The target is a peroxiredoxin family protein from Psychromonas, possibly a single domain of it. The site is a mostly helical surface bordered by loops and a short stretch of strand, and the binder is a nanobody (VHH). Nothing here is measured: every structure and every effect on binding is predicted.

Target sequence: MMIKYINADHLQDLMEAKKTCILNIVAAWCTDCTEQAKNVHSFAHSFTEKGISVFQINVQDEKNLFISPLHQQLTCLFGGHGFPRTILIKQGKIVDADNIEVISKKQLAQLADKFKKQLNLD

Starting nanobody: EVQLVESGGGLVQAGGSLRLSCVASGIDISRYVFAWYRQPPGNERDWVATIIASLTRYADSVKGRFTVSRDNAKNTLYLQMNSLEPEDTATYYCWDVVREIWGQGTLVTVSS

Numbering runs sequentially along each chain, with no antibody scheme. The target's helices present Gln12, Asp13, Met15 and Glu16, along with Pro69, Leu70, Gln73, Cys76 and Leu77, while Gly92, Lys93 and Ile94 form one edge. All swaps are in the binder, and each design is compared with the parent sequence, meaning the best one so far.

## Design 1: position 53

The alanine 53 to glutamine variant is predicted to lose affinity. In CDR2, Ala53 rests against the target's Gln12, Met15 and Glu16. The variant has no reliable modelled pose, but a spot that suits a methyl group may be too cramped for a long amide.

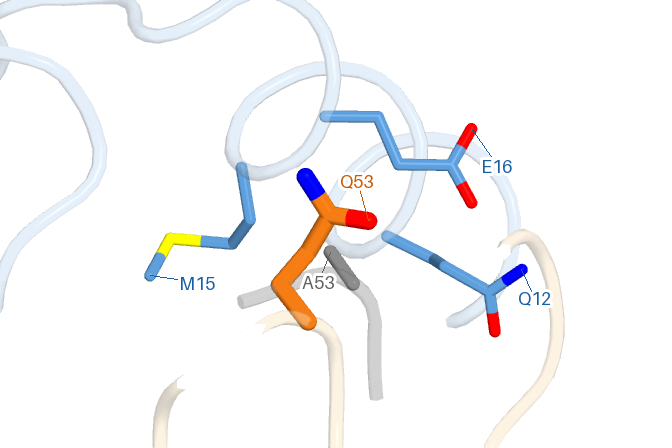
Alanine 53 to glutamine beside target Gln12, Met15 and Glu16, with the old side chain gray, the new one orange and the target's residues blue. These views use one predicted model apiece and draw its polar contacts as dashes; the description keeps to bonds found in a majority of the models.

## Design 2: positions 54 and 55

Following serine 54 to asparagine and leucine 55 to glutamate, the modelled complex is less stable. In CDR2, Ser54 hydrogen bonds to the backbone of target Gly92, and Leu55 nestles among target Met15, Leu77, Phe78, Lys93 and Ile94. Burying a charge in that largely greasy patch could be costly, though the pose is uncertain and neither swap is tested alone.

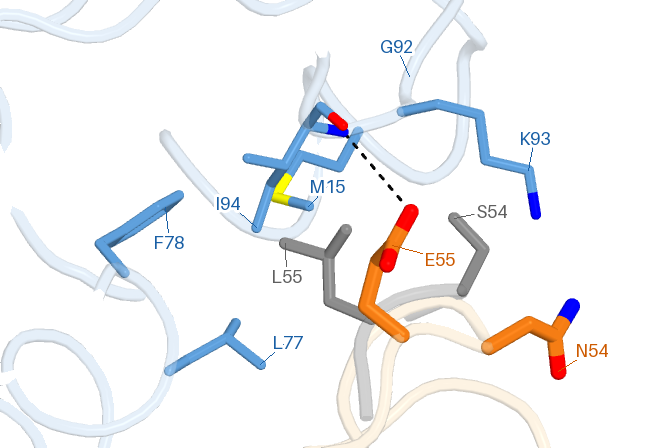
Leucine 55 to glutamate and serine 54 to asparagine, with target Met15, Leu77, Phe78 and Gly92 to Ile94.

## Design 3: positions 50 and 98

With threonine 50 to histidine and valine 98 to tyrosine, predicted affinity is compromised. Thr50 in CDR2 hydrogen bonds to target Gln73 and lies against it and Leu77, while Val98 in CDR3 touches target Leu70. Either new ring might crowd the helix, but there is no trustworthy pose to check.

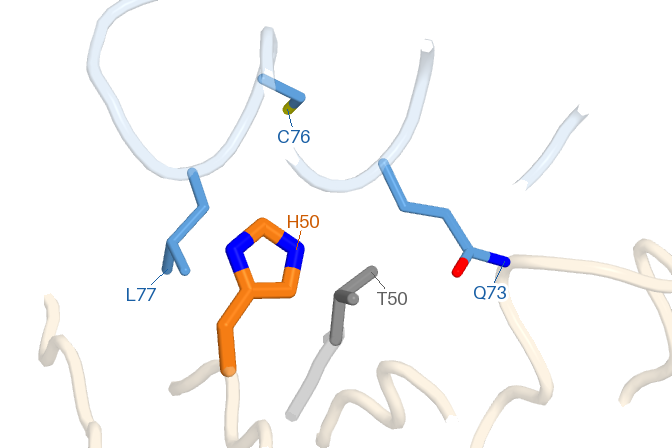
Threonine 50 to histidine, with target Gln73, Cys76 and Leu77.

## Design 4: positions 57 and 98

Predicted affinity goes up for arginine 57 to lysine with valine 98 to asparagine. In CDR2, Lys57 keeps the arginine's packing against target Cys76 and Leu77 but loses its hydrogen bond to the Cys76 backbone. Asn98 still touches target Leu70, and its amide adds a hydrogen bond to target Gln12 that valine's side chain cannot make.

Elsewhere, binder Val33 now meets target Gln12 and framework Trp47 meets target Cys76. Binder Ser30 and Tyr32 lose their backbone bonds to Gln12, and binder Ser54 loses its bond to target Gly92. The new amide bond is a plausible contributor, but the credit belongs to the pair, and both swaps enter the parent sequence.

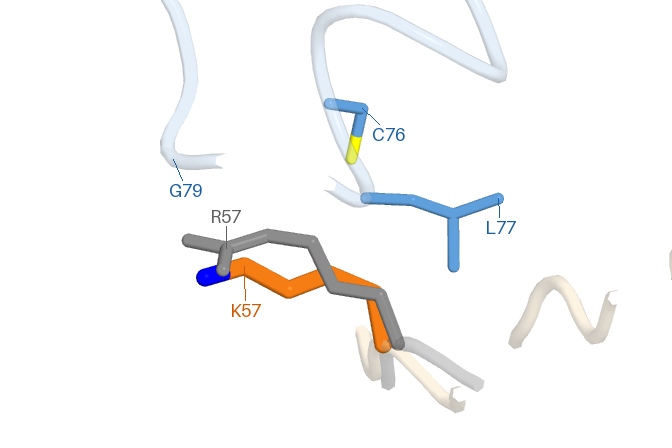
Arginine 57 to lysine, with target Cys76, Leu77 and Gly79.

## Design 5: position 97

There is reason to expect that valine 97 to glutamine makes binding much weaker. Val97 in CDR3 sits against target Pro69, Leu70 and Gln73. The variant cannot be placed with confidence, but a flexible polar chain is probably a poor substitute for a compact hydrophobic one here.

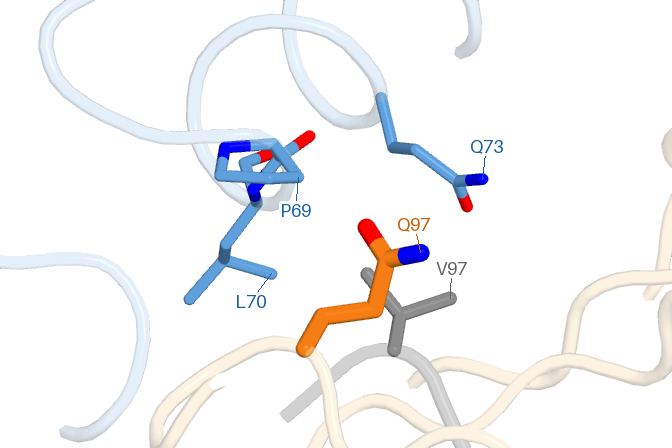
Valine 97 to glutamine, with target Pro69, Leu70 and Gln73.

## Design 6: position 55

Swapping leucine 55 to proline is expected to leave a far weaker binder. In the current parent sequence, Leu55 contacts target Met15, Phe78 and Ile94. Proline has less reach, lacks a backbone NH and restricts the loop, so it may distort CDR2, although no dependable pose shows this.

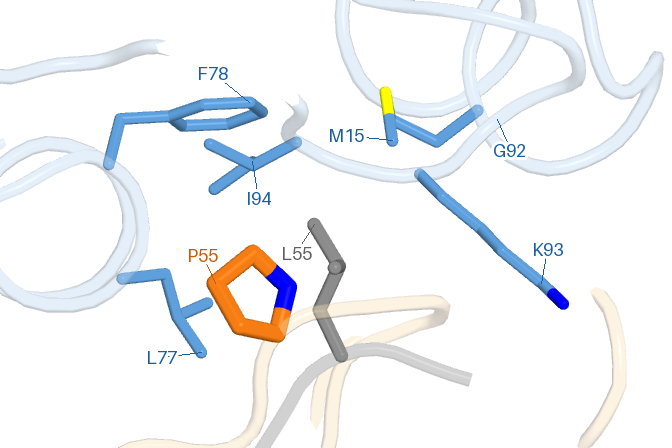
Leucine 55 to proline, laid onto the parent's pose, with target Met15, Leu77, Phe78 and Gly92 to Ile94.

## Design 7: positions 30 and 55

The variant combining serine 30 to arginine and leucine 55 to alanine loses a great deal of predicted affinity. Ser30 in CDR1 has no consistent contact by now, whereas Leu55 reaches target Met15, Phe78 and Ile94. Alanine would likely give up that packing and offer nothing in return. The pose is unresolved, however, and the arginine may share the blame.

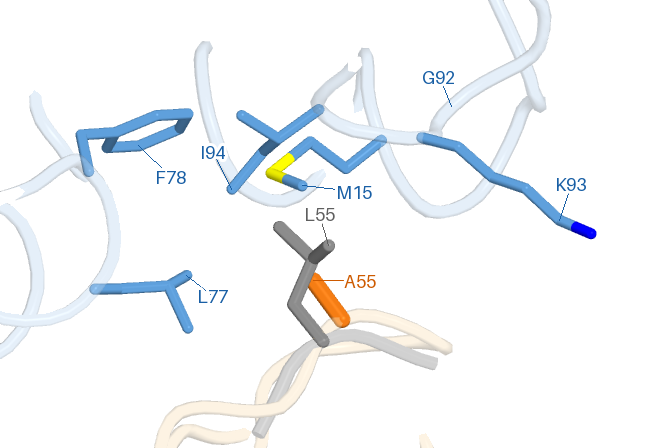
Leucine 55 to alanine, with target Met15, Leu77, Phe78 and Gly92 to Ile94.

## Design 8: position 33

After valine 33 to isoleucine, the complex is predicted to be less stable. Val33 in CDR1 touches target Gln12 and Leu70, while isoleucine keeps Leu70 and trades Gln12 for Leu74. An extra carbon among leucines sounds attractive, but the fit against Gln12 may matter more.

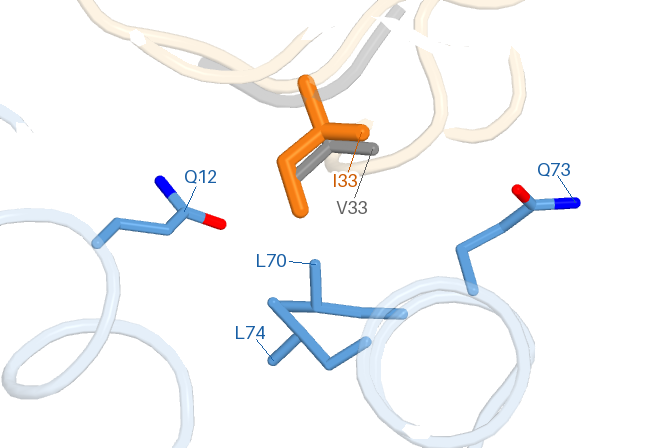
Valine 33 to isoleucine, with target Gln12, Leu70, Gln73 and Leu74.

## Design 9: positions 56 and 98

For threonine 56 to methionine with asparagine 98 to valine, computed affinity is reduced. Thr56 in CDR2 only grazes target Leu77, while Asn98 bonds to target Gln12 and touches Leu70. Returning to valine removes that bonding amide, which fits the idea that it helps. With methionine also present and no clear pose, this remains an inference.

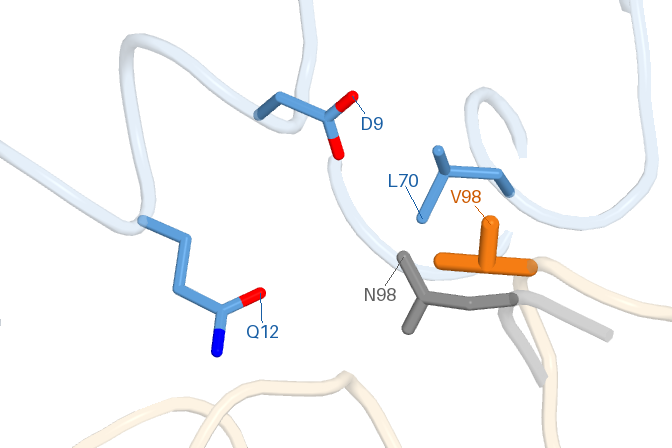
Asparagine 98 to valine, with target Asp9, Gln12 and Leu70.

## Design 10: position 55

Predicted affinity for the leucine 55 to asparagine variant rises sharply. Leucine offers only packing, against target Met15, Phe78 and Ile94. Asparagine keeps Met15 and Ile94, gives up Phe78, picks up Leu77 and Lys93, and hydrogen bonds to the target backbone at Gly92 and Ile94. Binder Ile52 also gains contact with target Met15.

The patch looks hydrophobic, but it has backbone groups available for bonding. A neutral amide of roughly leucine's size can apparently satisfy them while still packing, which the side chains of alanine, proline and the longer, charged glutamate are ill suited to do. Asn55 joins the parent sequence.

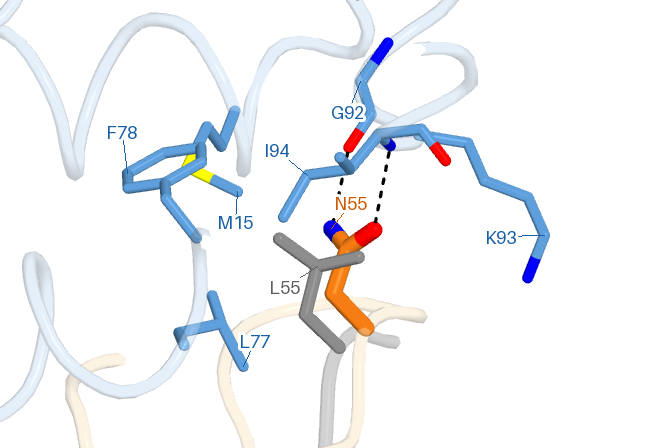
Leucine 55 to asparagine, with target Met15, Leu77, Phe78 and Gly92 to Ile94.

## Design 11: positions 31 and 54

Arginine 31 to tyrosine with serine 54 to asparagine is expected to make binding much weaker. Arg31 in CDR1 forms salt bridges with target Asp13 and Glu16, whereas tyrosine makes only a backbone hydrogen bond to target Gln12. Ser54 has a backbone hydrogen bond with target Lys93, a residue that Asn54 hardly reaches. Losing the positive charge opposite two acids is the likeliest cause, though both positions give something up.

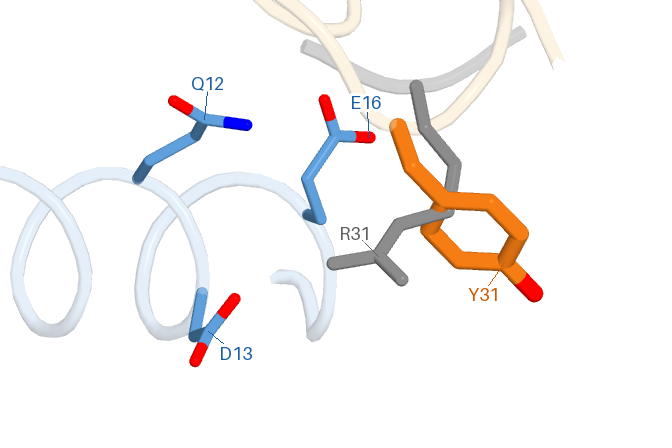
Arginine 31 to tyrosine, with target Gln12, Asp13 and Glu16.

## Design 12: positions 52 and 54

Swapping isoleucine 52 to leucine and serine 54 to aspartate should, by prediction, leave a far stronger binder. In CDR2, Leu52 touches the same target residues as isoleucine: Gln12, Met15 and Leu77. Asp54 exchanges serine's backbone bond with target Lys93 for a salt bridge to target Lys18.

Nearby, binder Tyr32 settles against target Gln12, binder Val33 gains a backbone bond to it, and binder Ala53 meets target Glu16. Binder Asn55 loses contact with target Met15, as does binder Val97 with target Pro69. The charge pair and a closer fit along the helix may both contribute. Both swaps are carried forward.

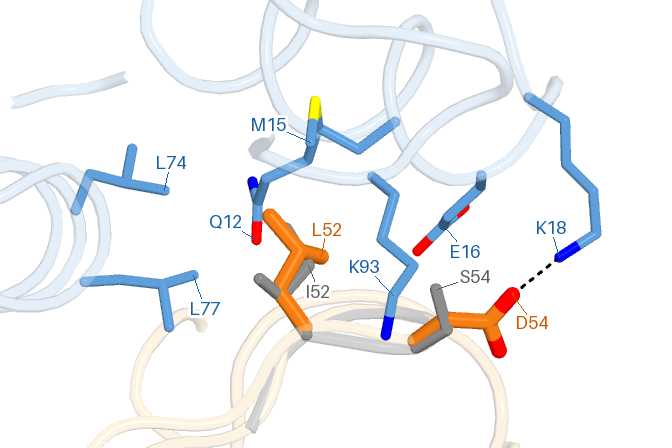
Isoleucine 52 to leucine and serine 54 to aspartate, with target residues including Gln12, Met15, Lys18, Leu77 and Lys93.

## Design 13: positions 33 and 54

The variant with valine 33 to asparagine and aspartate 54 to glycine suffers a large predicted loss of affinity. Val33 packs against target Gln12 and Leu70 and bonds to Gln12 through the backbone, while Asp54 pairs with target Lys18. No convincing pose emerges. Glycine cannot form the salt bridge, and asparagine probably suits Leu70 less well than valine does, so either could be responsible.

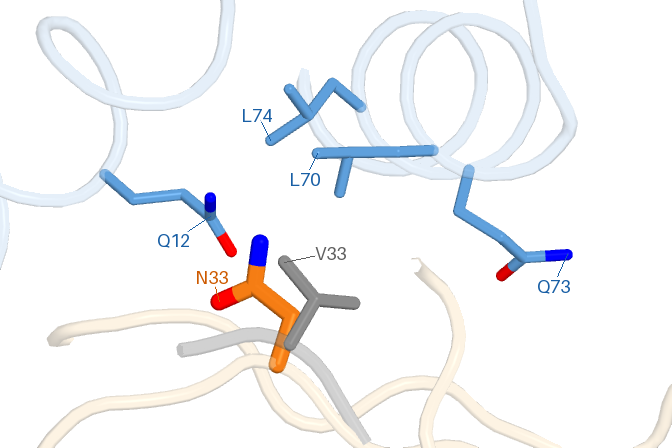
Valine 33 to asparagine, laid onto the parent's pose, with target Gln12, Leu70, Gln73 and Leu74.

## Design 14: positions 52 and 54

Following leucine 52 to isoleucine and aspartate 54 to glutamate, the computed complex is less stable. Ile52 keeps leucine's three partners, and the longer Glu54 forms salt bridges with both target Lys18 and Lys93. Binder Asn55 regains target Met15, and binder Val97 regains target Pro69.

However, binder Val33 loses its bond and packing with target Gln12, and binder Ala53 leaves target Glu16. Seating against that helix seems to outweigh an extra salt bridge, though either swap could be what shifts it.

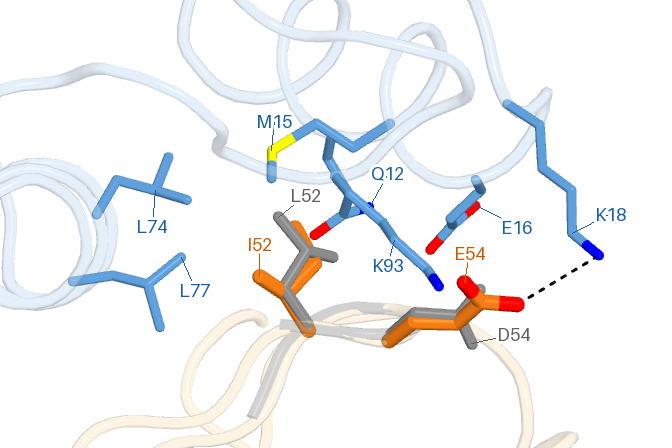
Leucine 52 to isoleucine and aspartate 54 to glutamate, with target residues including Gln12, Met15, Glu16, Lys18 and Lys93.

## Design 15: position 32

With tyrosine 32 to tryptophan, predicted affinity is essentially unaltered. Tyr32 in CDR1 packs against target Gln12 and Glu16, and tryptophan retains only the backbone bond to Glu16. Binder Val33's bond to Gln12 and binder Ala53's contact with Glu16 also disappear. The contacts do not explain why this costs so little, which argues for caution about the reading of design 14. The parent sequence keeps tyrosine.

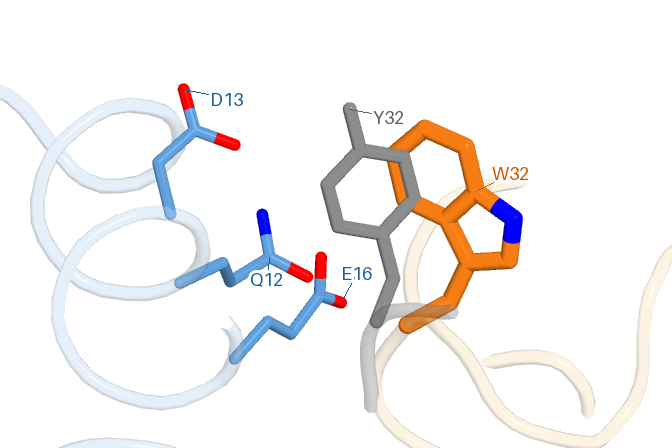
Tyrosine 32 to tryptophan, with target Gln12, Asp13 and Glu16.

## Design 16: positions 50 and 100

Predicted affinity falls steeply for threonine 50 to glutamate with glutamate 100 to tyrosine. Glu50 lies against target Gln73 and Leu77 without threonine's hydrogen bond to Gln73. In CDR3, Tyr100 touches target Pro69 just as glutamate does.

Binder Ala53 gains target Met15, but binder Arg31 loses its salt bridge to target Glu16, and binder Tyr32 loses its bond to Glu16 and its packing on target Gln12. An unpaired charge at position 50 may unsettle the interface, although the tyrosine cannot be ruled out.

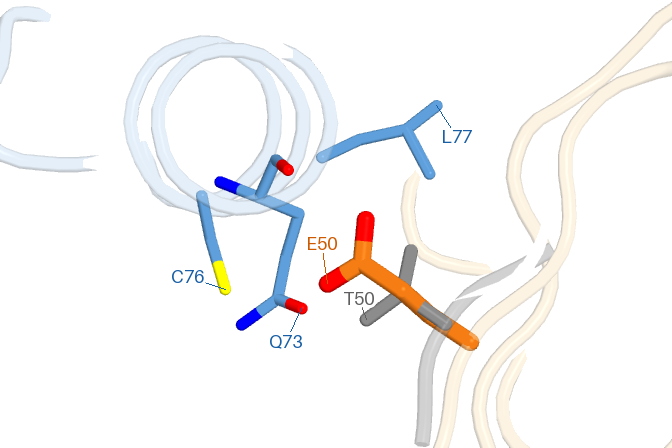
Threonine 50 to glutamate, with target Gln73, Cys76 and Leu77.

## What the predictions favor

The best sequence overall is design 12, which carries Leu52, Asp54, Asn55, Lys57 and Asn98. It has a confidently modelled interface and is predicted to bind far better than the starting nanobody.

Final nanobody: EVQLVESGGGLVQAGGSLRLSCVASGIDISRYVFAWYRQPPGNERDWVATILADNTKYADSVKGRFTVSRDNAKNTLYLQMNSLEPEDTATYYCWDVNREIWGQGTLVTVSS

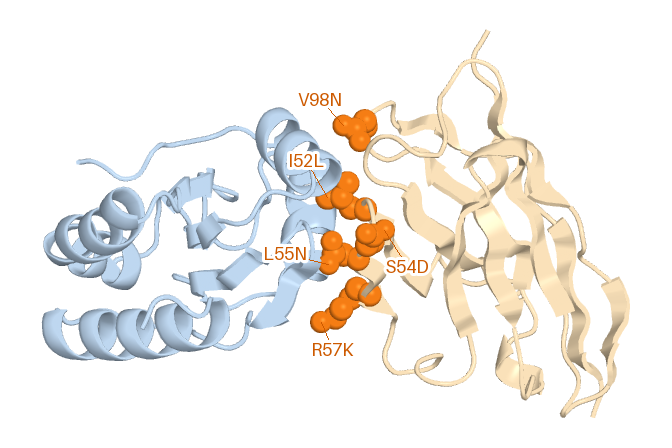
The whole final complex, with the target pale blue, the binder pale orange and the side chains that differ from the start as orange spheres.

The predictions favor compact hydrophobic side chains against the target's helices: binder Val33 and Val97 on Leu70, Leu52 on Met15 and Leu77, and a small Ala53 beside Glu16. They also favor short, neutral hydrogen-bonding groups. The clearest case is binder Asn55 against the target backbone at Gly92 and Ile94. Binder Asn98 serves target Gln12, and binder Thr50 and framework Tyr37 serve target Gln73.

Charges fare best where they have partners, with binder Arg31 facing target Asp13 and Glu16, and binder Asp54 facing target Lys18. The support for positions 31, 50, 52, 54, 57 and 98 comes only from paired swaps, so it is less certain.

On the binder, the predictions argue against glutamine at 53 or 97, isoleucine at 33 and proline at 55. More tentatively, they argue against a ring or an acid at 50, glutamate or alanine at 55, and removing the charge at 31 or 54.